# Designing a minibinder against a family 28 glycosyl transferase

Target sequence: MSAPLVVAMVGTDHHPFDRLVGWLDRLAASLGPRAEIVVQHGHSVRPQVASGVEFVDQEQLTDLLDRAAVVVCHGGPGTIMDARRAGHVPVCVPRDPSRGEHVDAHQERFAAVVEDAGVVRLATDFPALADQVAATLRARGPQADVTEIEAAAEESAARFARQIDPVVGRPVRRVRSVRRALLSRVAR

Starting binder: SEDEEENEEDLSALEYLLDITRFFIVLTKGIIKRIEKRLKESKDEEERKRLERRLDRLEEILDSLQSYEMYLEEAIDEIKEEMKEEKQ

All structures and effects on binding described here are computed predictions, untested by experiment.

## Trial 1

How does I20V+S64E affect binding to the target?

Unfavourably: predicted binding suffers, so the starting design remains the current lead. In it, binder Ile20 rests against target Phe110 and Phe160, and binder Ser64 hydrogen-bonds to target Asp165. The mutant cannot be placed reliably on the target, so the fate of these contacts is unknown.

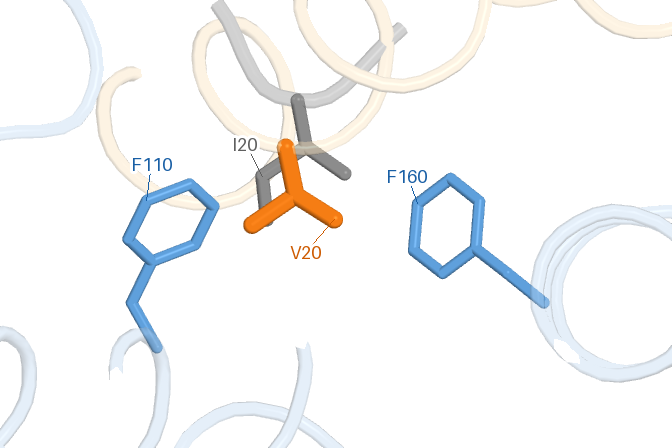
I20V beside target Phe110 and Phe160, with the old side chain gray, the new one orange and target residues blue. In every panel, a dashed line is a polar contact in that particular model; the description keeps to bonds found in a majority of the models.

## Trial 2

What's the likely effect of A13R+R34K?

Likely no real change, and the pair is dropped. Binder Lys34 preserves the salt bridge to target Glu150. Binder position 13 exchanges contact with target Arg179 for a like-charged neighbour, Arg188, at no evident net cost.

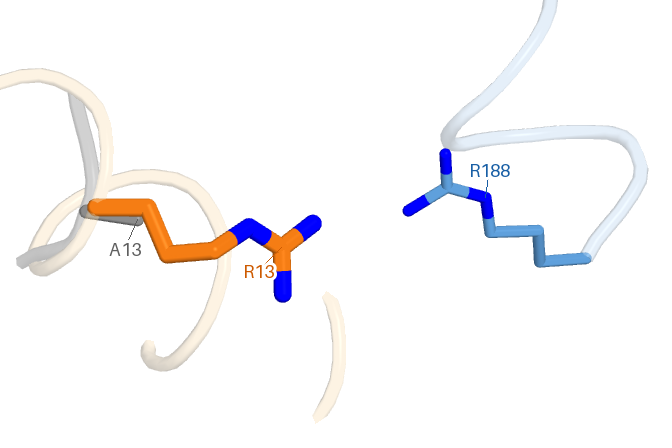
A13R near target Arg188, with the old binder laid onto the new pose.

## Trial 3

Does I61L make the binder stickier?

Yes, it is predicted to be stickier, and becomes the current lead. On the binder's second helix, leucine covers target Ala157 and Ala158 just as isoleucine does. Its different branching may help the helices settle: binder Tyr68 gains target Ala161 and a hydrogen bond to Asp165, although some aromatic contacts are lost.

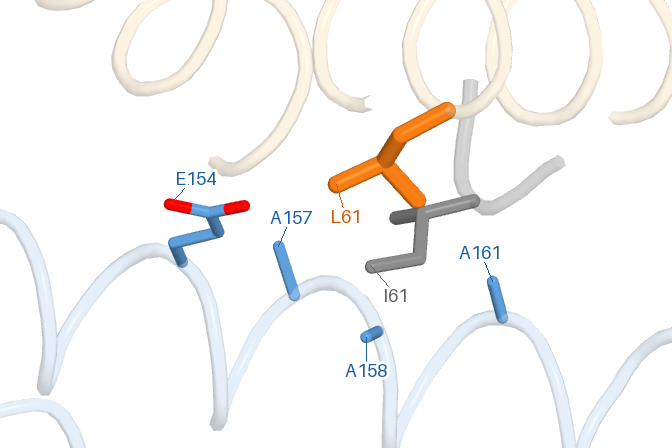
I61L among target Glu154, Ala157, Ala158 and Ala161.

## Trial 4

Does T28M+Y71R+I79T bind better or worse than the current lead?

Better, by prediction, and all three carry forward. Binder Thr28 only grazes target Ala157, whereas the longer methionine lies across Ala153, Glu154 and Ala157. Binder Arg71 keeps target Val168 but loses tyrosine's hydrogen bond to the Arg170 backbone, and binder Thr79 scarcely reaches target Val172. Methionine's added packing is a plausible cause, but it is not tested alone.

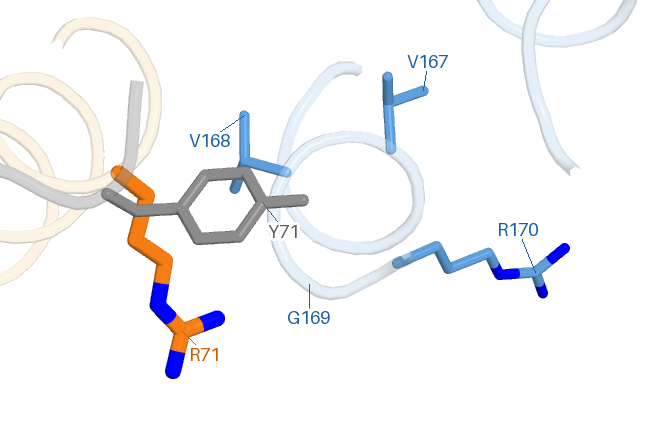
Y71R beside target Val167, Val168, Gly169 and Arg170.

## Trial 5

Suppose S12N+L27I is introduced. What happens to binding?

It likely improves, and both mutations stay. Binder position 12 loses its hydrogen bond to target His106, while binder Ile27 retains leucine's target partners, Arg84 and Val119. Binder Leu17 picks up target Val186, but the contacts offer no clear explanation.

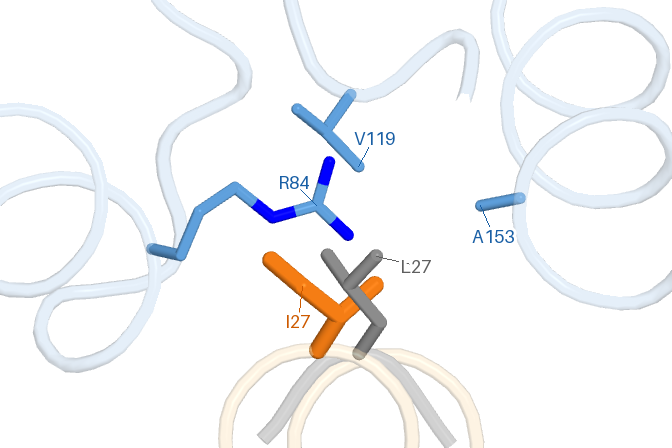
L27I with target Arg84, Val119 and Ala153.

## Trial 6

How does E9G affect binding?

Unfavourably: modelled binding suffers, and Glu9 stays. Neither residue holds a lasting target contact here, yet binder Ile20, Phe23 and Ile27 lose target Phe110, Ile80 and Val119, respectively. Flexible glycine may loosen the first helix in this version of the binder.

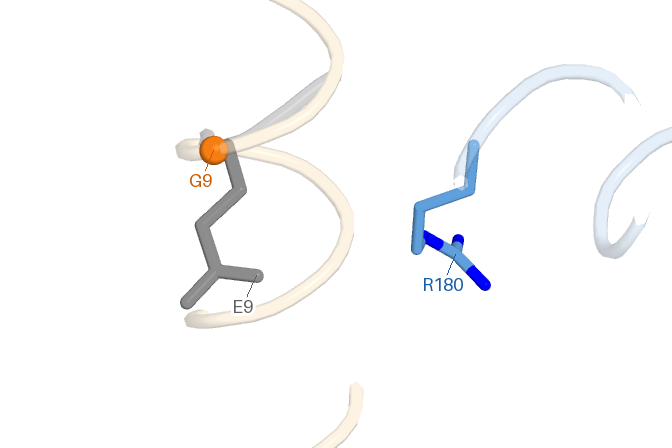
E9G with target Arg180.

## Trial 7

What's the likely effect of D10Y+A13F?

Likely a loss in binding, so neither is kept. Binder Tyr10 reaches target Val172, Arg174 and Arg179, where aspartate only brushes Arg180 and Leu183. Binder Phe13 adds target Leu182 and Val186 to alanine's Leu183. The rings may disturb the fit elsewhere, since binder Leu14 and Arg71 lose contacts.

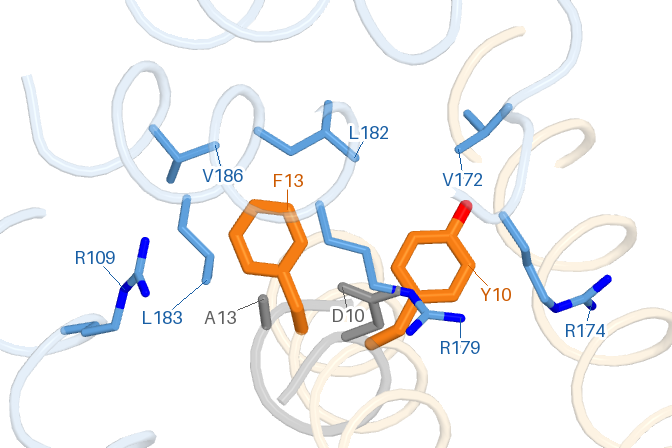
D10Y+A13F among target Arg109, Val172, Arg174, Arg179, Leu182, Leu183 and Val186.

## Trial 8

Does E9G+A13F+S64F make the binder stickier?

No, it is predicted to be far less sticky and is set aside. Binder position 13 still meets target Leu183, while positions 9 and 64 have no stable partner before or after. Binder Leu17 loses target Val186, and binder Leu65 loses target Phe160. No single mutation can be blamed from this trial.

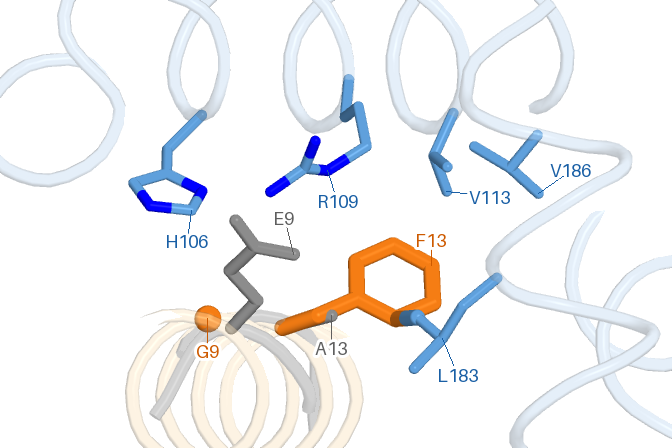
A13F and E9G with target His106, Arg109, Val113, Leu183 and Val186, the old binder laid onto the new pose.

## Trial 9

Does L17F+I27V+I31L leave binding better or worse?

Worse, in the prediction, and the current lead stands. Binder Phe17 trades target Phe160 for Leu182, the shorter binder Val27 loses target Arg84 and only skims Val119, and binder Leu31 keeps target Glu150. A new salt bridge from each of binder Glu9 and Asp10 to target Arg179 apparently cannot offset the lost packing.

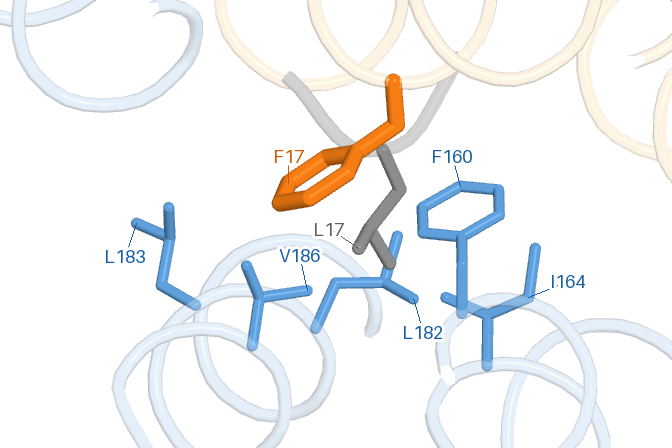
L17F among target Phe160, Ile164, Leu182, Leu183 and Val186.

## Trial 10

Suppose the binder takes D19M+I20V. What happens to binding?

It likely improves greatly, making this the current lead. Binder Met19 replaces a charge against target Phe110 with a nonpolar chain that also reaches Pro77. The smaller binder Val20 keeps target Phe160 but releases Phe110. Binder Tyr16 gains target His106 and Phe110, and binder Asn12 hydrogen-bonds to that histidine. Methionine probably suits this hydrophobic patch better than aspartate, though the credit belongs to the pair.

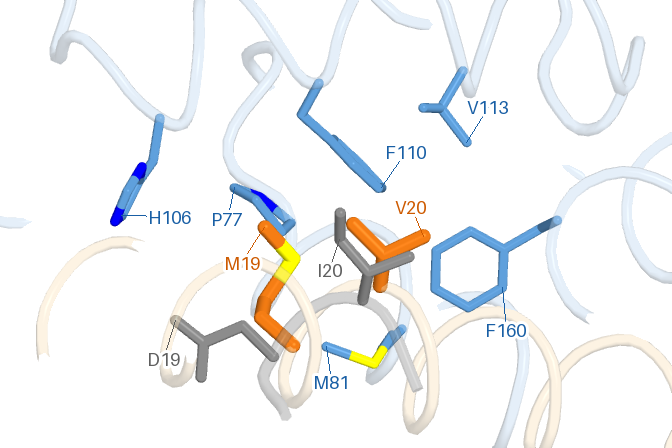
D19M+I20V among target Pro77, Met81, His106, Phe110, Val113 and Phe160.

## Trial 11

How does Y16G affect binding?

Very unfavourably: predicted binding falls sharply, so Tyr16 stays. Its ring lies against target His106, Arg109 and Phe110, and glycine holds none of them. Binder Leu14 and Leu17 also lose contacts, suggesting that the tyrosine anchors this stretch of helix.

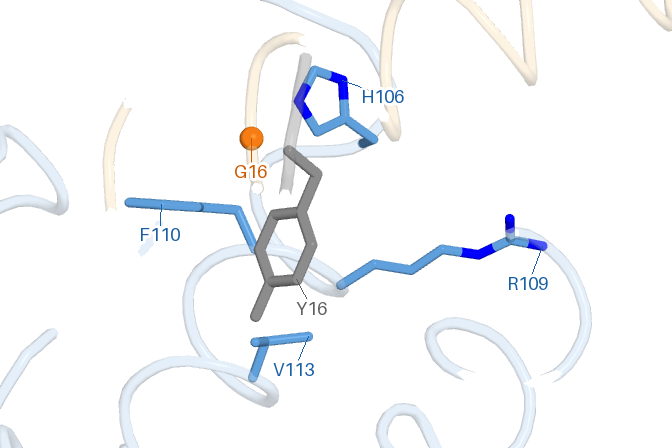
Y16G beside target His106, Arg109, Phe110 and Val113.

## Trial 12

What's the likely effect of E9G+Y16G+F23Y?

Likely a loss, and none is retained. The binder shifts, with both glycines only grazing the target. Binder Tyr23 keeps target Met81 and gains Arg84 but leaves Ile80, Phe110 and Val119. Its hydroxyl may suit that nonpolar pocket poorly, although removing binder Tyr16 confounds the comparison.

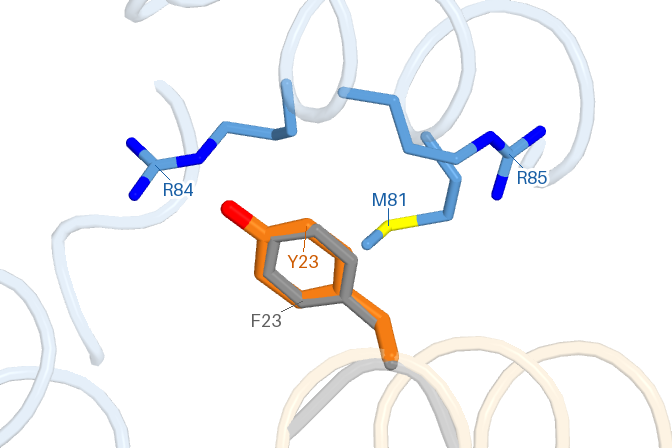
F23Y near target Met81, Arg84 and Arg85, with the old binder laid onto the new pose.

## Trial 13

Does S64F alone make the binder stickier?

No, it is expected to be much less sticky, and serine stays. Neither side chain makes a lasting target contact from this spot on the second helix, so the contacts do not explain the drop.

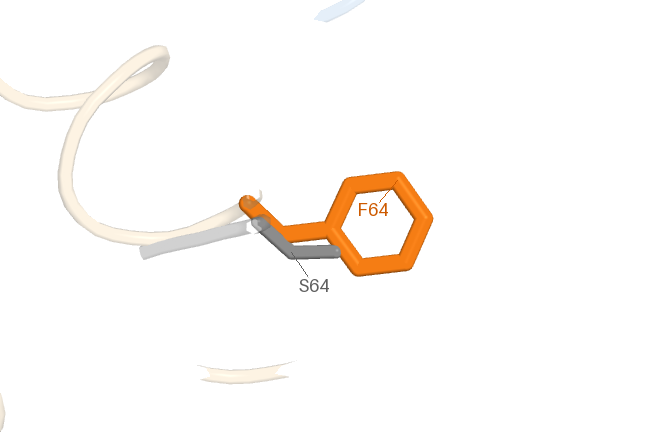
S64F, with no target residue close enough to be drawn.

## Trial 14

Does E9G+S64F bind better or worse than the current lead?

Far worse, as modelled, and the pair is discarded. Neither position engages the target before or after. Binder Asn12 loses its hydrogen bond to target His106, and binder Tyr16 loses target Phe110, but S64F alone already gives a large predicted loss.

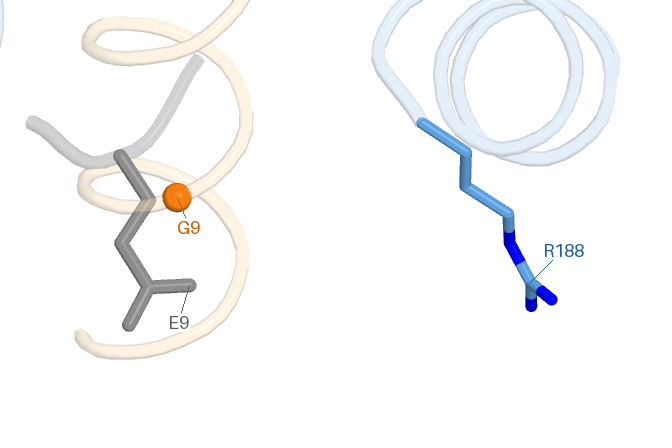
E9G with target Arg188.

## Trial 15

Suppose E8K+S64F is introduced. What happens to binding?

It probably weakens, leaving the current lead in place. Both positions remain without a stable target partner. Binder Asn7 gains a hydrogen bond to target Arg180 and binder Arg54 a salt bridge to target Glu150, which may soften the cost of S64F.

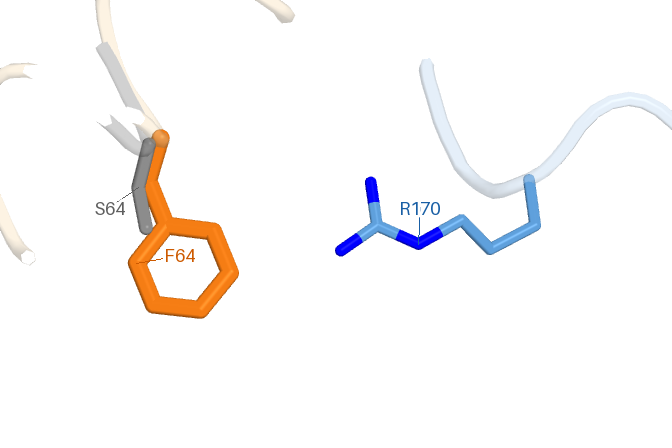
S64F with target Arg170.

## Trial 16

How does A13F+L58N affect binding?

Unfavourably: computed binding suffers, and neither is kept. Binder Phe13 presses on target Leu183, which alanine only brushes, and binder Asn58 adds a hydrogen bond to leucine's contact with target Glu154. However, binder Glu6 and Asp10 lose their salt bridges to target Arg180, which may outweigh those gains.

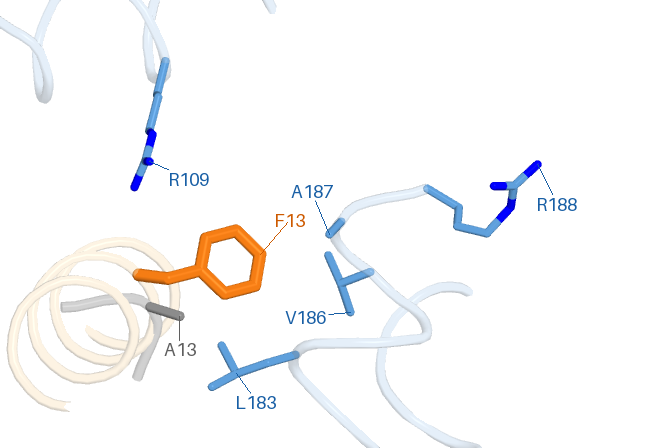
A13F among target Arg109, Leu183, Val186, Ala187 and Arg188.

## Trial 17

What's the likely effect of E9G alone on the current lead?

Likely no real change, so it is not adopted. Binder position 9 again has no lasting target contact either way. Given the loss in trial 6, the cost of glycine seems to depend on the surrounding sequence.

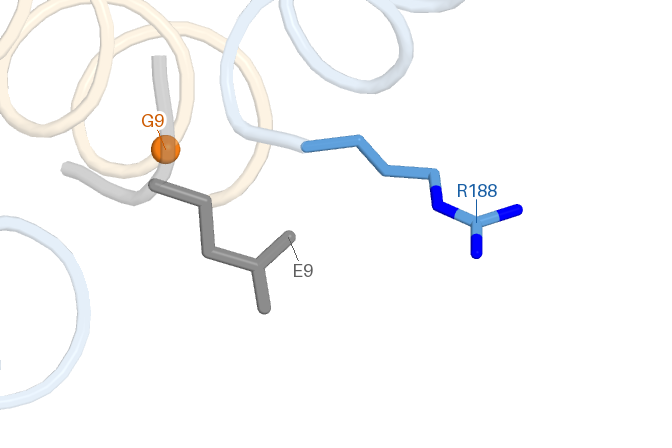
E9G near target Arg188.

## Trial 18

Does A13F alone make the binder stickier?

No, it is predicted to be far less sticky, and alanine stays. Where binder Ala13 skims target Leu183 and Ala187, the ring settles on Arg179 and Leu182, and the salt bridges to target Arg180 break again. Since arginine is tolerated here in trial 2, the rigid ring may matter more than size alone.

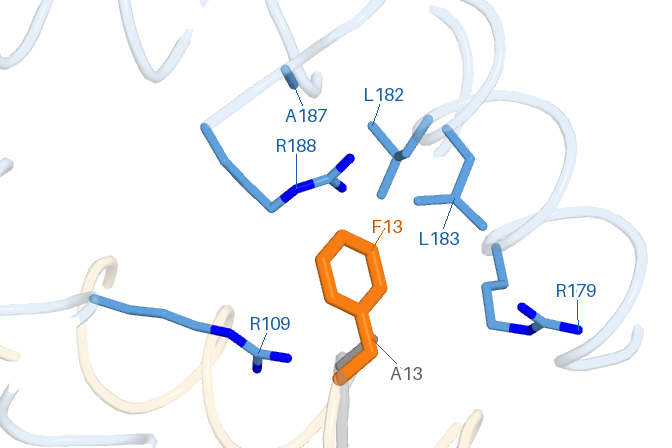
A13F among target Arg109, Arg179, Leu182, Leu183, Ala187 and Arg188.

## Which design comes out best?

The design from trial 10 carries S12N+D19M+I20V+L27I+T28M+I61L+Y71R+I79T. It is predicted to bind far better than the start, with a confidently modelled interface.

Final binder: SEDEEENEEDLNALEYLLMVTRFFIVIMKGIIKRIEKRLKESKDEEERKRLERRLDRLEELLDSLQSYEMRLEEAIDETKEEMKEEKQ

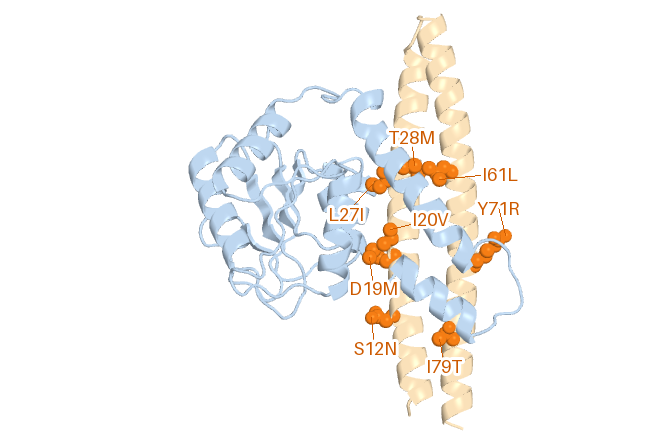
The final complex, with the target pale blue, the binder pale orange and side chains that differ from the start as orange spheres.

## What does this target want from a binder?

The predictions favor a hydrophobic face on the binder's first helix: aromatic Tyr16 and Phe23 with flexible Met19 around target Phe110, and aliphatic Leu17 and Val20 with aromatic Phe24 against target Phe160. Binder Ile27 extends this face to target Val119, binder Met28 and Leu61 cover target Ala157, and binder Tyr68 both packs and hydrogen-bonds at target Asp165. Several of these residues arrive in combinations, so their individual worth is uncertain.

At the edges, the models favor complementary charges, with binder Glu6 and Asp10 facing target Arg180, and binder Arg34, Arg54 and Arg57 facing target Glu150 or Glu154.

They disfavor stripping the ring from binder position 16 and placing phenylalanine at 13 or 64, where small alanine and serine fare much better. Extra local contact does not by itself promise stronger predicted binding.